Student: How does a nanobody hold on to this endonuclease from Alphaproteobacteria, at a site where charged side chains lie among greasy and aromatic ones?

Tutor: It has to cover the nonpolar surface without leaving charges stranded away from water. All structures and binding outcomes here are computed, not measured.

Student: The target sequence is: MAREYFVYILASQRNGTLYVGVTSDLSRRVWEHREGSSSGFTRKYGVTRLVCYESFQDIGDAIRREKVLKRWRRVWKLELIEAENPQWLDLYETLNC

The starting nanobody is: QVQLVESGGGLVQAGGSLRLSCAASGRTFNIASMGWFRQAPGKEREFVAAISLVFKRTYYADSVKGRFTISRDNAKNTVYLQMNSLKPEDTAVYYCAASEMPDSSDSTVDYDYWGQGTQVTVSS

Structure prediction before any mutation:
Amino acid sequence: MAREYFVYILASQRNGTLYVGVTSDLSRRVWEHREGSSSGFTRKYGVTRLVCYESFQDIGDAIRREKVLKRWRRVWKLELIEAENPQWLDLYETLNC
Amino acid sequence: QVQLVESGGGLVQAGGSLRLSCAASGRTFNIASMGWFRQAPGKEREFVAAISLVFKRTYYADSVKGRFTISRDNAKNTVYLQMNSLKPEDTAVYYCAASEMPDSSDSTVDYDYWGQGTQVTVSS
Repeated sequence: MAREYFVYILASQRNGTLYVGVTSDLSRRVWEHREGSSSGFTRKYGVTRLVCYESFQDIGDAIRREKVLKRWRRVWKLELIEAENPQWLDLYETLNC
Repeated sequence: QVQLVESGGGLVQAGGSLRLSCAASGRTFNIASMGWFRQAPGKEREFVAAISLVFKRTYYADSVKGRFTISRDNAKNTVYLQMNSLKPEDTAVYYCAASEMPDSSDSTVDYDYWGQGTQVTVSS
């Protein structure tokens, strides 16, 4: 079975504070953010809504993608989110379906 | 990593047309924009055209507007430069370039990957 890795963007709200991360277990990692058990930035600013994610088969590709997205200007990240999720829905609600 | 391969260059008479292709291969998932530059003998490499693959915006140098068109196929790994109404001044080596930045630039330093170039020669 091929392993999956995810690069994801969390938001505090529509057009809010953004956080970019990478994980091998998206549901558990986002759950940790929502519960406040991940200290630091996301807890301080309430950055818990999963607004965008991309899957990869190779961890090197995922890490490279995460680094590239962190270098993008905010406006480019907003356009990326809105291309597929214009309503800024919390995609966490669909991960367990 | 990423390899860019240009094709479609050659010799053409003034007023003629050529279509250049650039195929990207390898780990292309981070390629967010692509462009064309050209370099004539004794001159600096100059911007020709660029396209954002993410935002679908196109940009052209003033010297080619209305004559050249950059486009992409249904797969985002190949871009084309349709060159019409060619002039001897268009003679150059044409280079394909790619960037991880989704908004295109007319500066060579903003591009991460480069092809080997293809010669276009326009005769009188």

Numbering is sequential along each chain, with no antibody scheme. Is the first mutant, with binder replacements N30Y, R57T and E100L, predicted to strengthen or weaken binding?

Tutor: Predicted to weaken it greatly. Originally, N30 in CDR1 hydrogen-bonds to target R65, R57 in CDR2 forms a salt bridge with target E79, and E100 in CDR3 pairs with target R64 and R71. The mutant has no reliable pose, so the blame cannot be divided. The start remains our working design.

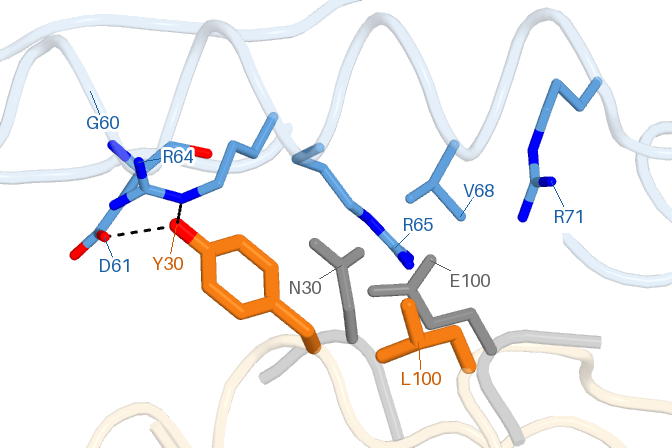
N30Y and E100L near target R64, R65, V68 and R71, with old side chains gray, new ones orange and target residues blue. Each close-up shows one of several predicted models, with close polar atoms joined by dashes; a bond that most other predictions lack is treated as absent in the text.

Student: How would you categorise R27V, N30G and D103T together?

Tutor: Affinity-reducing, by prediction. Binder R27 pairs with target D58 and D61, N30 lies against target R65 and V68, and D103 rests on target W76. Valine has no charge and glycine no side chain, which may loosen CDR1, but the mutant's placement is uncertain.

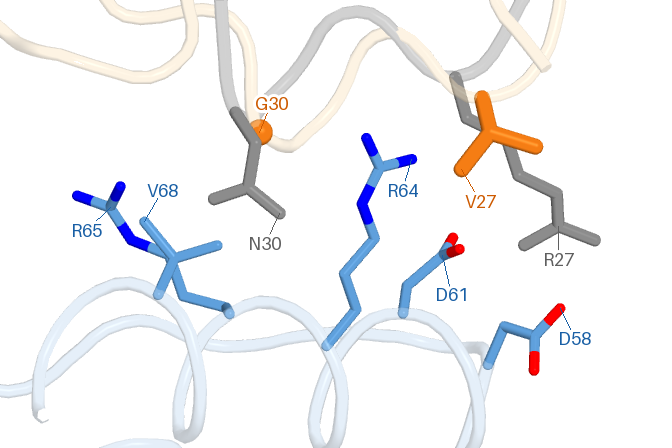
R27V and N30G near target D58, D61, R65 and V68.

Student: Does E100D reduce affinity?

Tutor: Yes, predicted affinity falls. Besides its salt bridges, binder E100 packs against target V68 and makes a backbone hydrogen bond to target W72. Aspartate keeps the charge but may be too short to span R64 and R71, though no trustworthy pose confirms this.

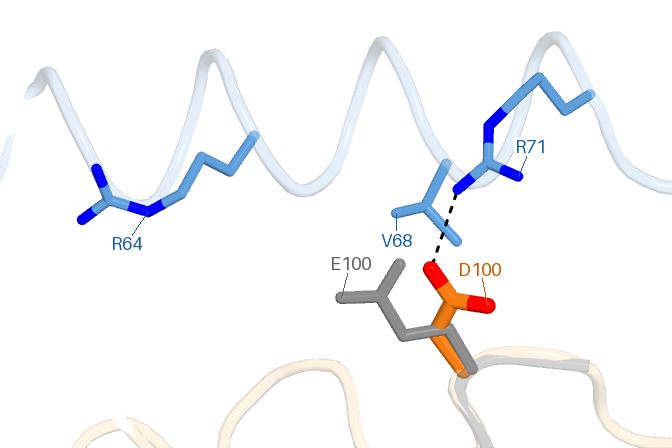
E100D beside target R64, V68 and R71.

Student: What does D103V do?

Tutor: Nothing meaningful; predicted affinity holds steady. Valine rests on target W76 as aspartate does, suggesting that this contact needs no charge. We keep D103.

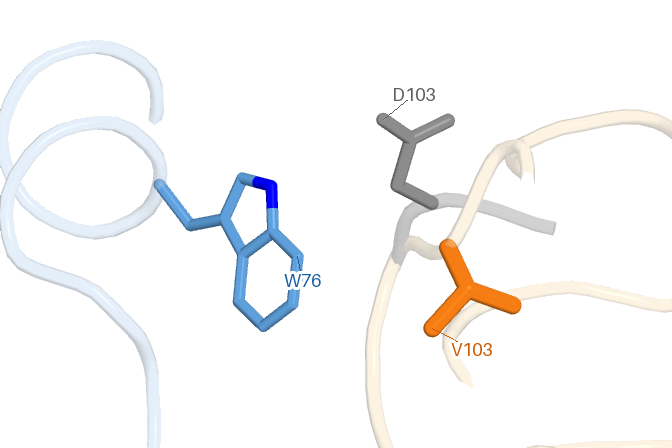
D103V beside target W76.

Student: Should V54T strengthen or weaken binding?

Tutor: It is predicted to strengthen it. Binder V54 in CDR2 packs against target W72, whereas threonine only grazes W72 and L80. It trades a methyl for a hydroxyl, but the contacts don't explain the gain. T54 joins the working design.

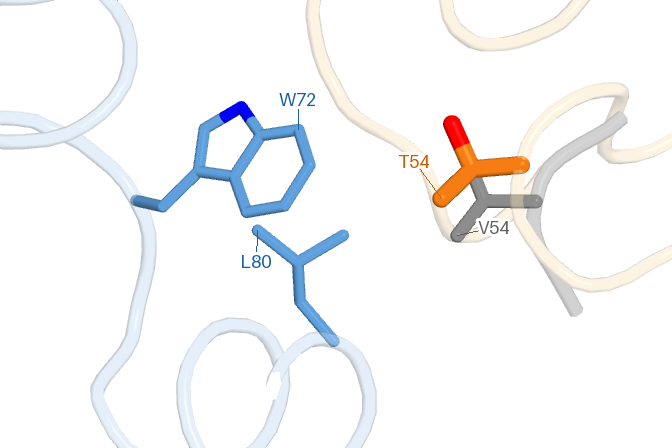
V54T beside target W72 and L80.

Student: Which category fits N30W, E100Y and P102W?

Tutor: Strongly affinity-reducing in the model. Large rings displace binder N30's hydrogen-bonding amide, E100's charge and the compact P102, which sits against target W72 and W76. Crowding is plausible, but no dependable pose emerges.

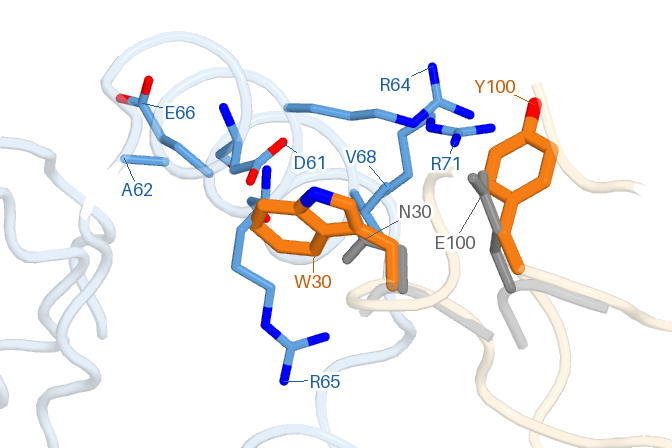
N30W and E100Y, laid onto the earlier design's pose, near target R64, R65, V68 and R71.

Student: Does F29Y cost any affinity?

Tutor: No, predicted affinity seems steady. In the working design, binder F29 lies against target D61 and R64. Tyrosine lies against target F56 and R65 instead, and binder R27 gains a salt bridge to target D58. The exchange appears even, so F29 stays.

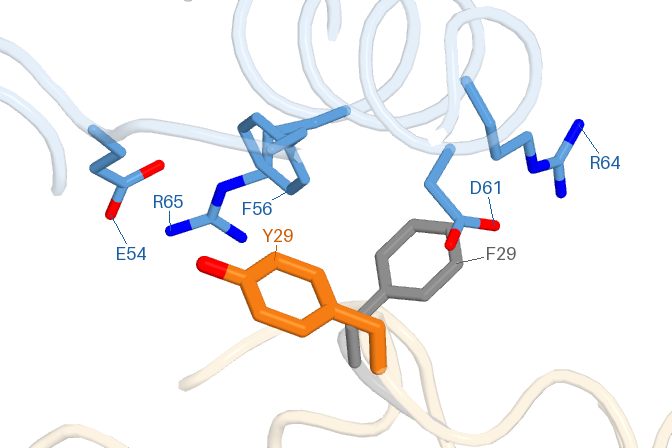
F29Y among target F56, D61, R64 and R65.

Student: What happens when F29Y comes with T54Y and R57K?

Tutor: Predicted affinity drops sharply, with no convincing pose. Since F29Y alone is tolerated, suspicion falls on CDR2. Tyrosine at 54 may crowd target W72, or lysine may pair with target E79 less well than arginine's broad guanidinium.

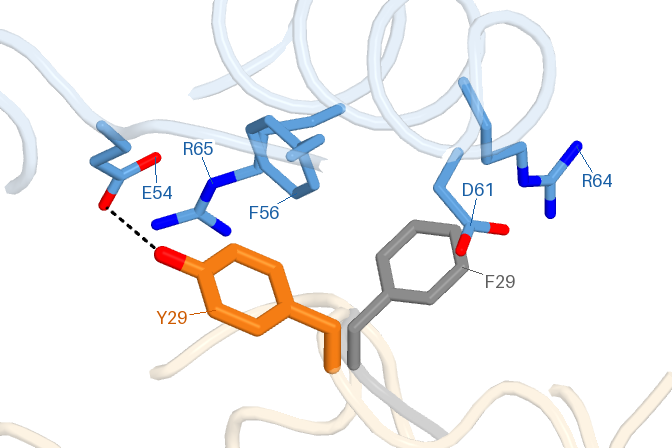
F29Y near target E54, F56, D61, R64 and R65.

Student: Do F29L, T54S and F55L strengthen or weaken binding?

Tutor: They are predicted to weaken it greatly. All three shrink a side chain, including binder F55, whose ring lies against target W76 and E79. Lost packing is a reasonable guess, but this complex cannot be modelled with confidence.

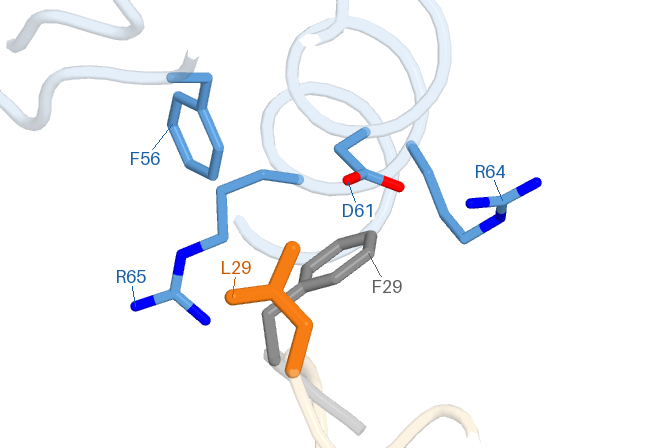
F29L near target F56, D61, R64 and R65.

Student: How would you class F29Y, D103N and V109S?

Tutor: Affinity-enhancing, by prediction. Binder Y29 again moves from target D61 and R64 to F56 and R65, N103 keeps the contact with target W76, and position 109 in CDR3 has no lasting contact before or after. F29Y alone is neutral, and the source of this gain is unclear. All three are carried forward.

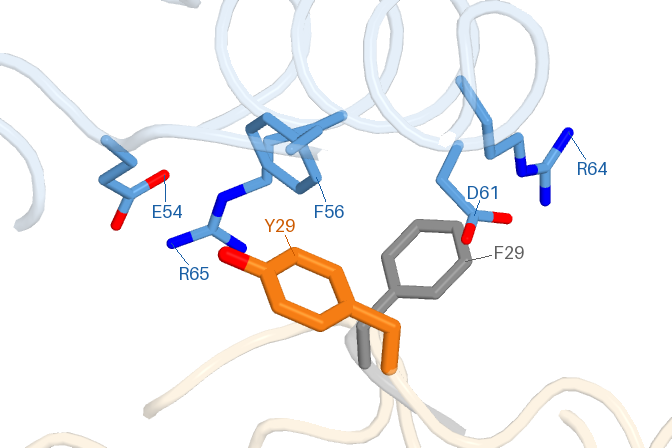
F29Y beside target F56, D61, R64 and R65.

Student: Do R27E, E100F and S104A reduce affinity?

Tutor: No, predicted affinity rises greatly. Binder position 27 leaves target D61 and, as glutamate, forms a salt bridge with target R64. F100 gives up the bridges to R64 and R71 but keeps the V68 packing and the backbone bond to W72. Binder Y29 gains hydrogen bonds to D61 and R64, while position 104 still makes no stable contact.

Perhaps E27 takes over pairing with R64, letting a nonpolar ring cover V68, though no replacement is isolated. This becomes the working design.

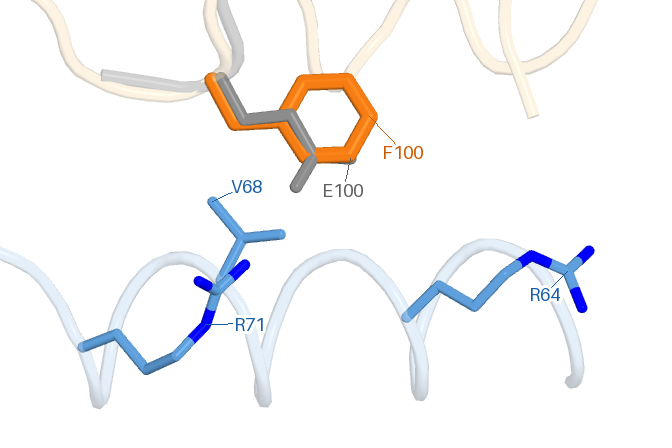
E100F beside target R64, V68 and R71.

Student: What does Y29R do to affinity?

Tutor: It lowers it sharply in the model. Arginine still touches target F56 and bonds to the backbone of target S55, but tyrosine's hydrogen bonds to D61 and R64 vanish. The neighbours shift too: binder E27 stops packing on R64, and N30 loses V68 and trades its R65 bond for one to that residue's backbone. Tyrosine seems to organise the loop.

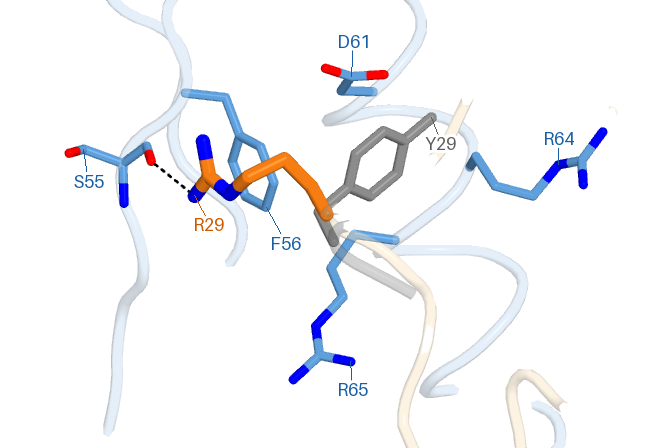
Y29R among target S55, F56, D61, R64 and R65.

Student: Is binding expected to be stronger or weaker with E27R, F100D and T108P?

Tutor: Much weaker, by prediction. Binder R27 puts a positive charge beside target R64, where glutamate had a salt bridge. D100 keeps the V68 and W72 contacts and pairs with target R71, while position 108 stays without a regular partner. Repulsion and loss of the ring could both contribute.

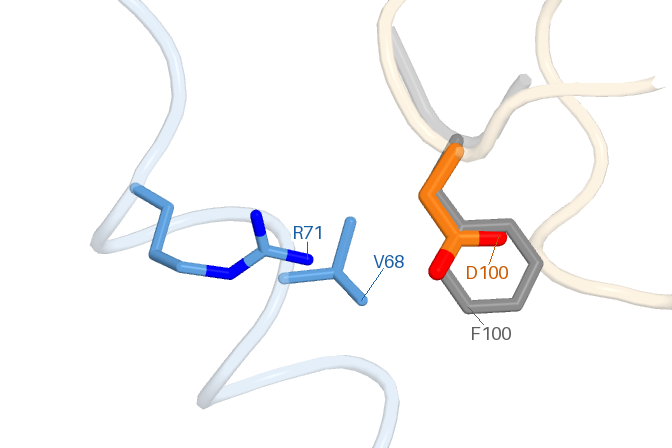
F100D beside target V68 and R71.

Student: Where do E27N, Y29W and R57Y fall?

Tutor: They are predicted to be strongly affinity-reducing. Binder N27 merely brushes target R64, and Y57 has no steady contact to replace the bridge to target E79. W29 packs against target F56, D61 and R65 and bonds to D61, but not to R64. The added ring surface apparently cannot repay the lost polar pairings.

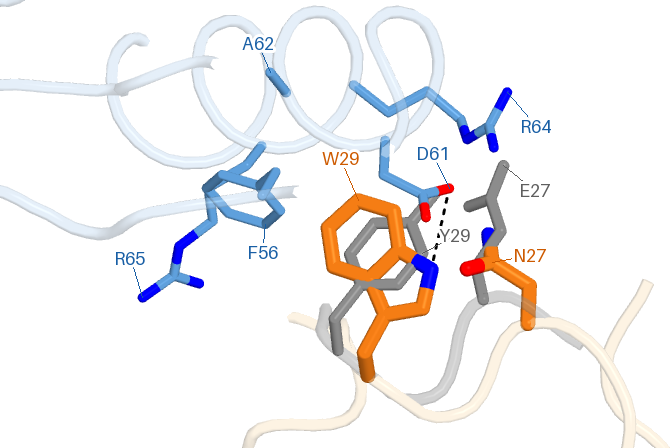
Y29W and E27N near target F56, D61, R64 and R65.

Student: Do Y29T, F100Y and P102A reduce affinity?

Tutor: Yes, the predicted drop is large, and no credible pose remains. Threonine probably cannot match Y29's reach across target F56, D61 and R64. F100Y adds a hydroxyl to the ring at target V68, and alanine offers target W72 and W76 less than proline. Their separate effects are unknown.

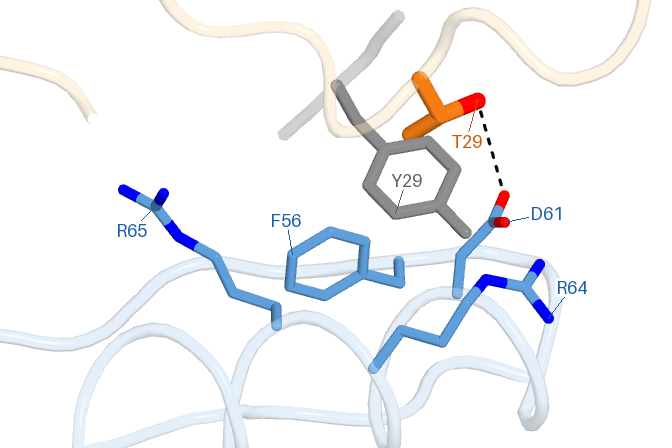
Y29T near target F56, D61, R64 and R65.

Student: What do N30R, F55L and M101P do?

Tutor: They lower predicted affinity greatly. Binder N30 bonds to target R65 and the backbone of R64, where another arginine could be repelled. Binder F55 and M101 both cover target W76, and proline also constrains the backbone. With the pose unresolved, these remain possibilities.

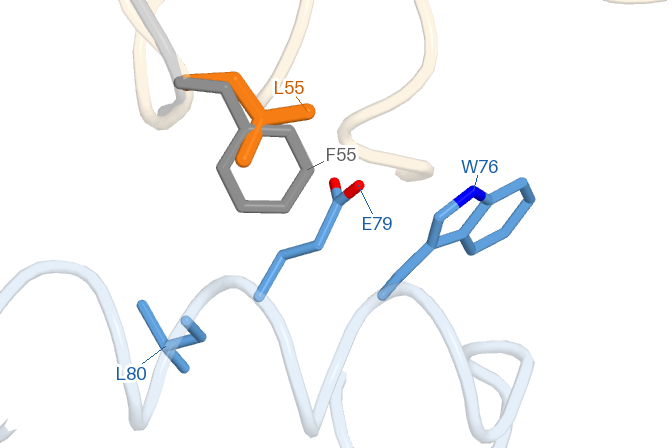
F55L, laid onto the earlier design's pose, near target W76, E79 and L80.

Student: Which design comes out best?

Tutor: The one carrying R27E, F29Y, V54T, E100F, D103N, S104A and V109S. It has a confidently modelled interface and is predicted to bind far better than the start.

Its sequence is: QVQLVESGGGLVQAGGSLRLSCAASGETYNIASMGWFRQAPGKEREFVAAISLTFKRTYYADSVKGRFTISRDNAKNTVYLQMNSLKPEDTAVYYCAASFMPNASDSTSDYDYWGQGTQVTVSS

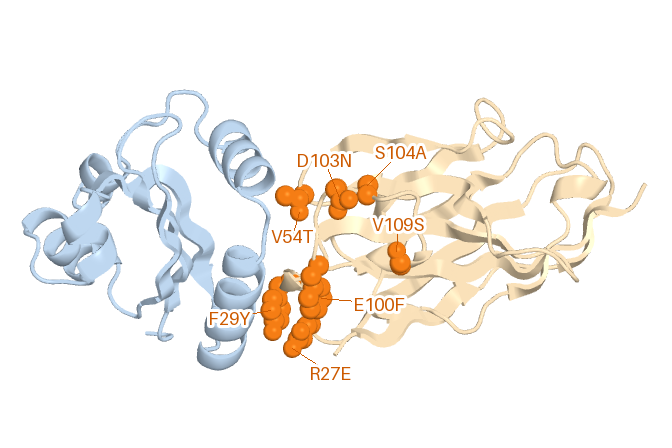
The whole final complex, with the target pale blue, the binder pale orange and side chains that differ from the start as orange spheres.

Student: So what does this target want from a binder?

Tutor: In CDR1, the predictions favor an acid at 27 facing target R64, a tyrosine at 29 that packs on F56 while bonding to D61 and R64, and a small amide at 30 against R65 and V68. Alongside that acid, they favor phenylalanine at 100 over V68, with its backbone bonded to W72.

Target W72 and W76 are covered by binder T54, F55, M101, P102 and the more tolerant position 103, while binder R57 pairs with target E79.

The predictions argue against arginine at 29 and aspartate at 100. Less certainly, since these come only in combinations, they discourage like charges near target R64, bulky residues at binder positions 30, 54 and 102, and giving up F55 or R57.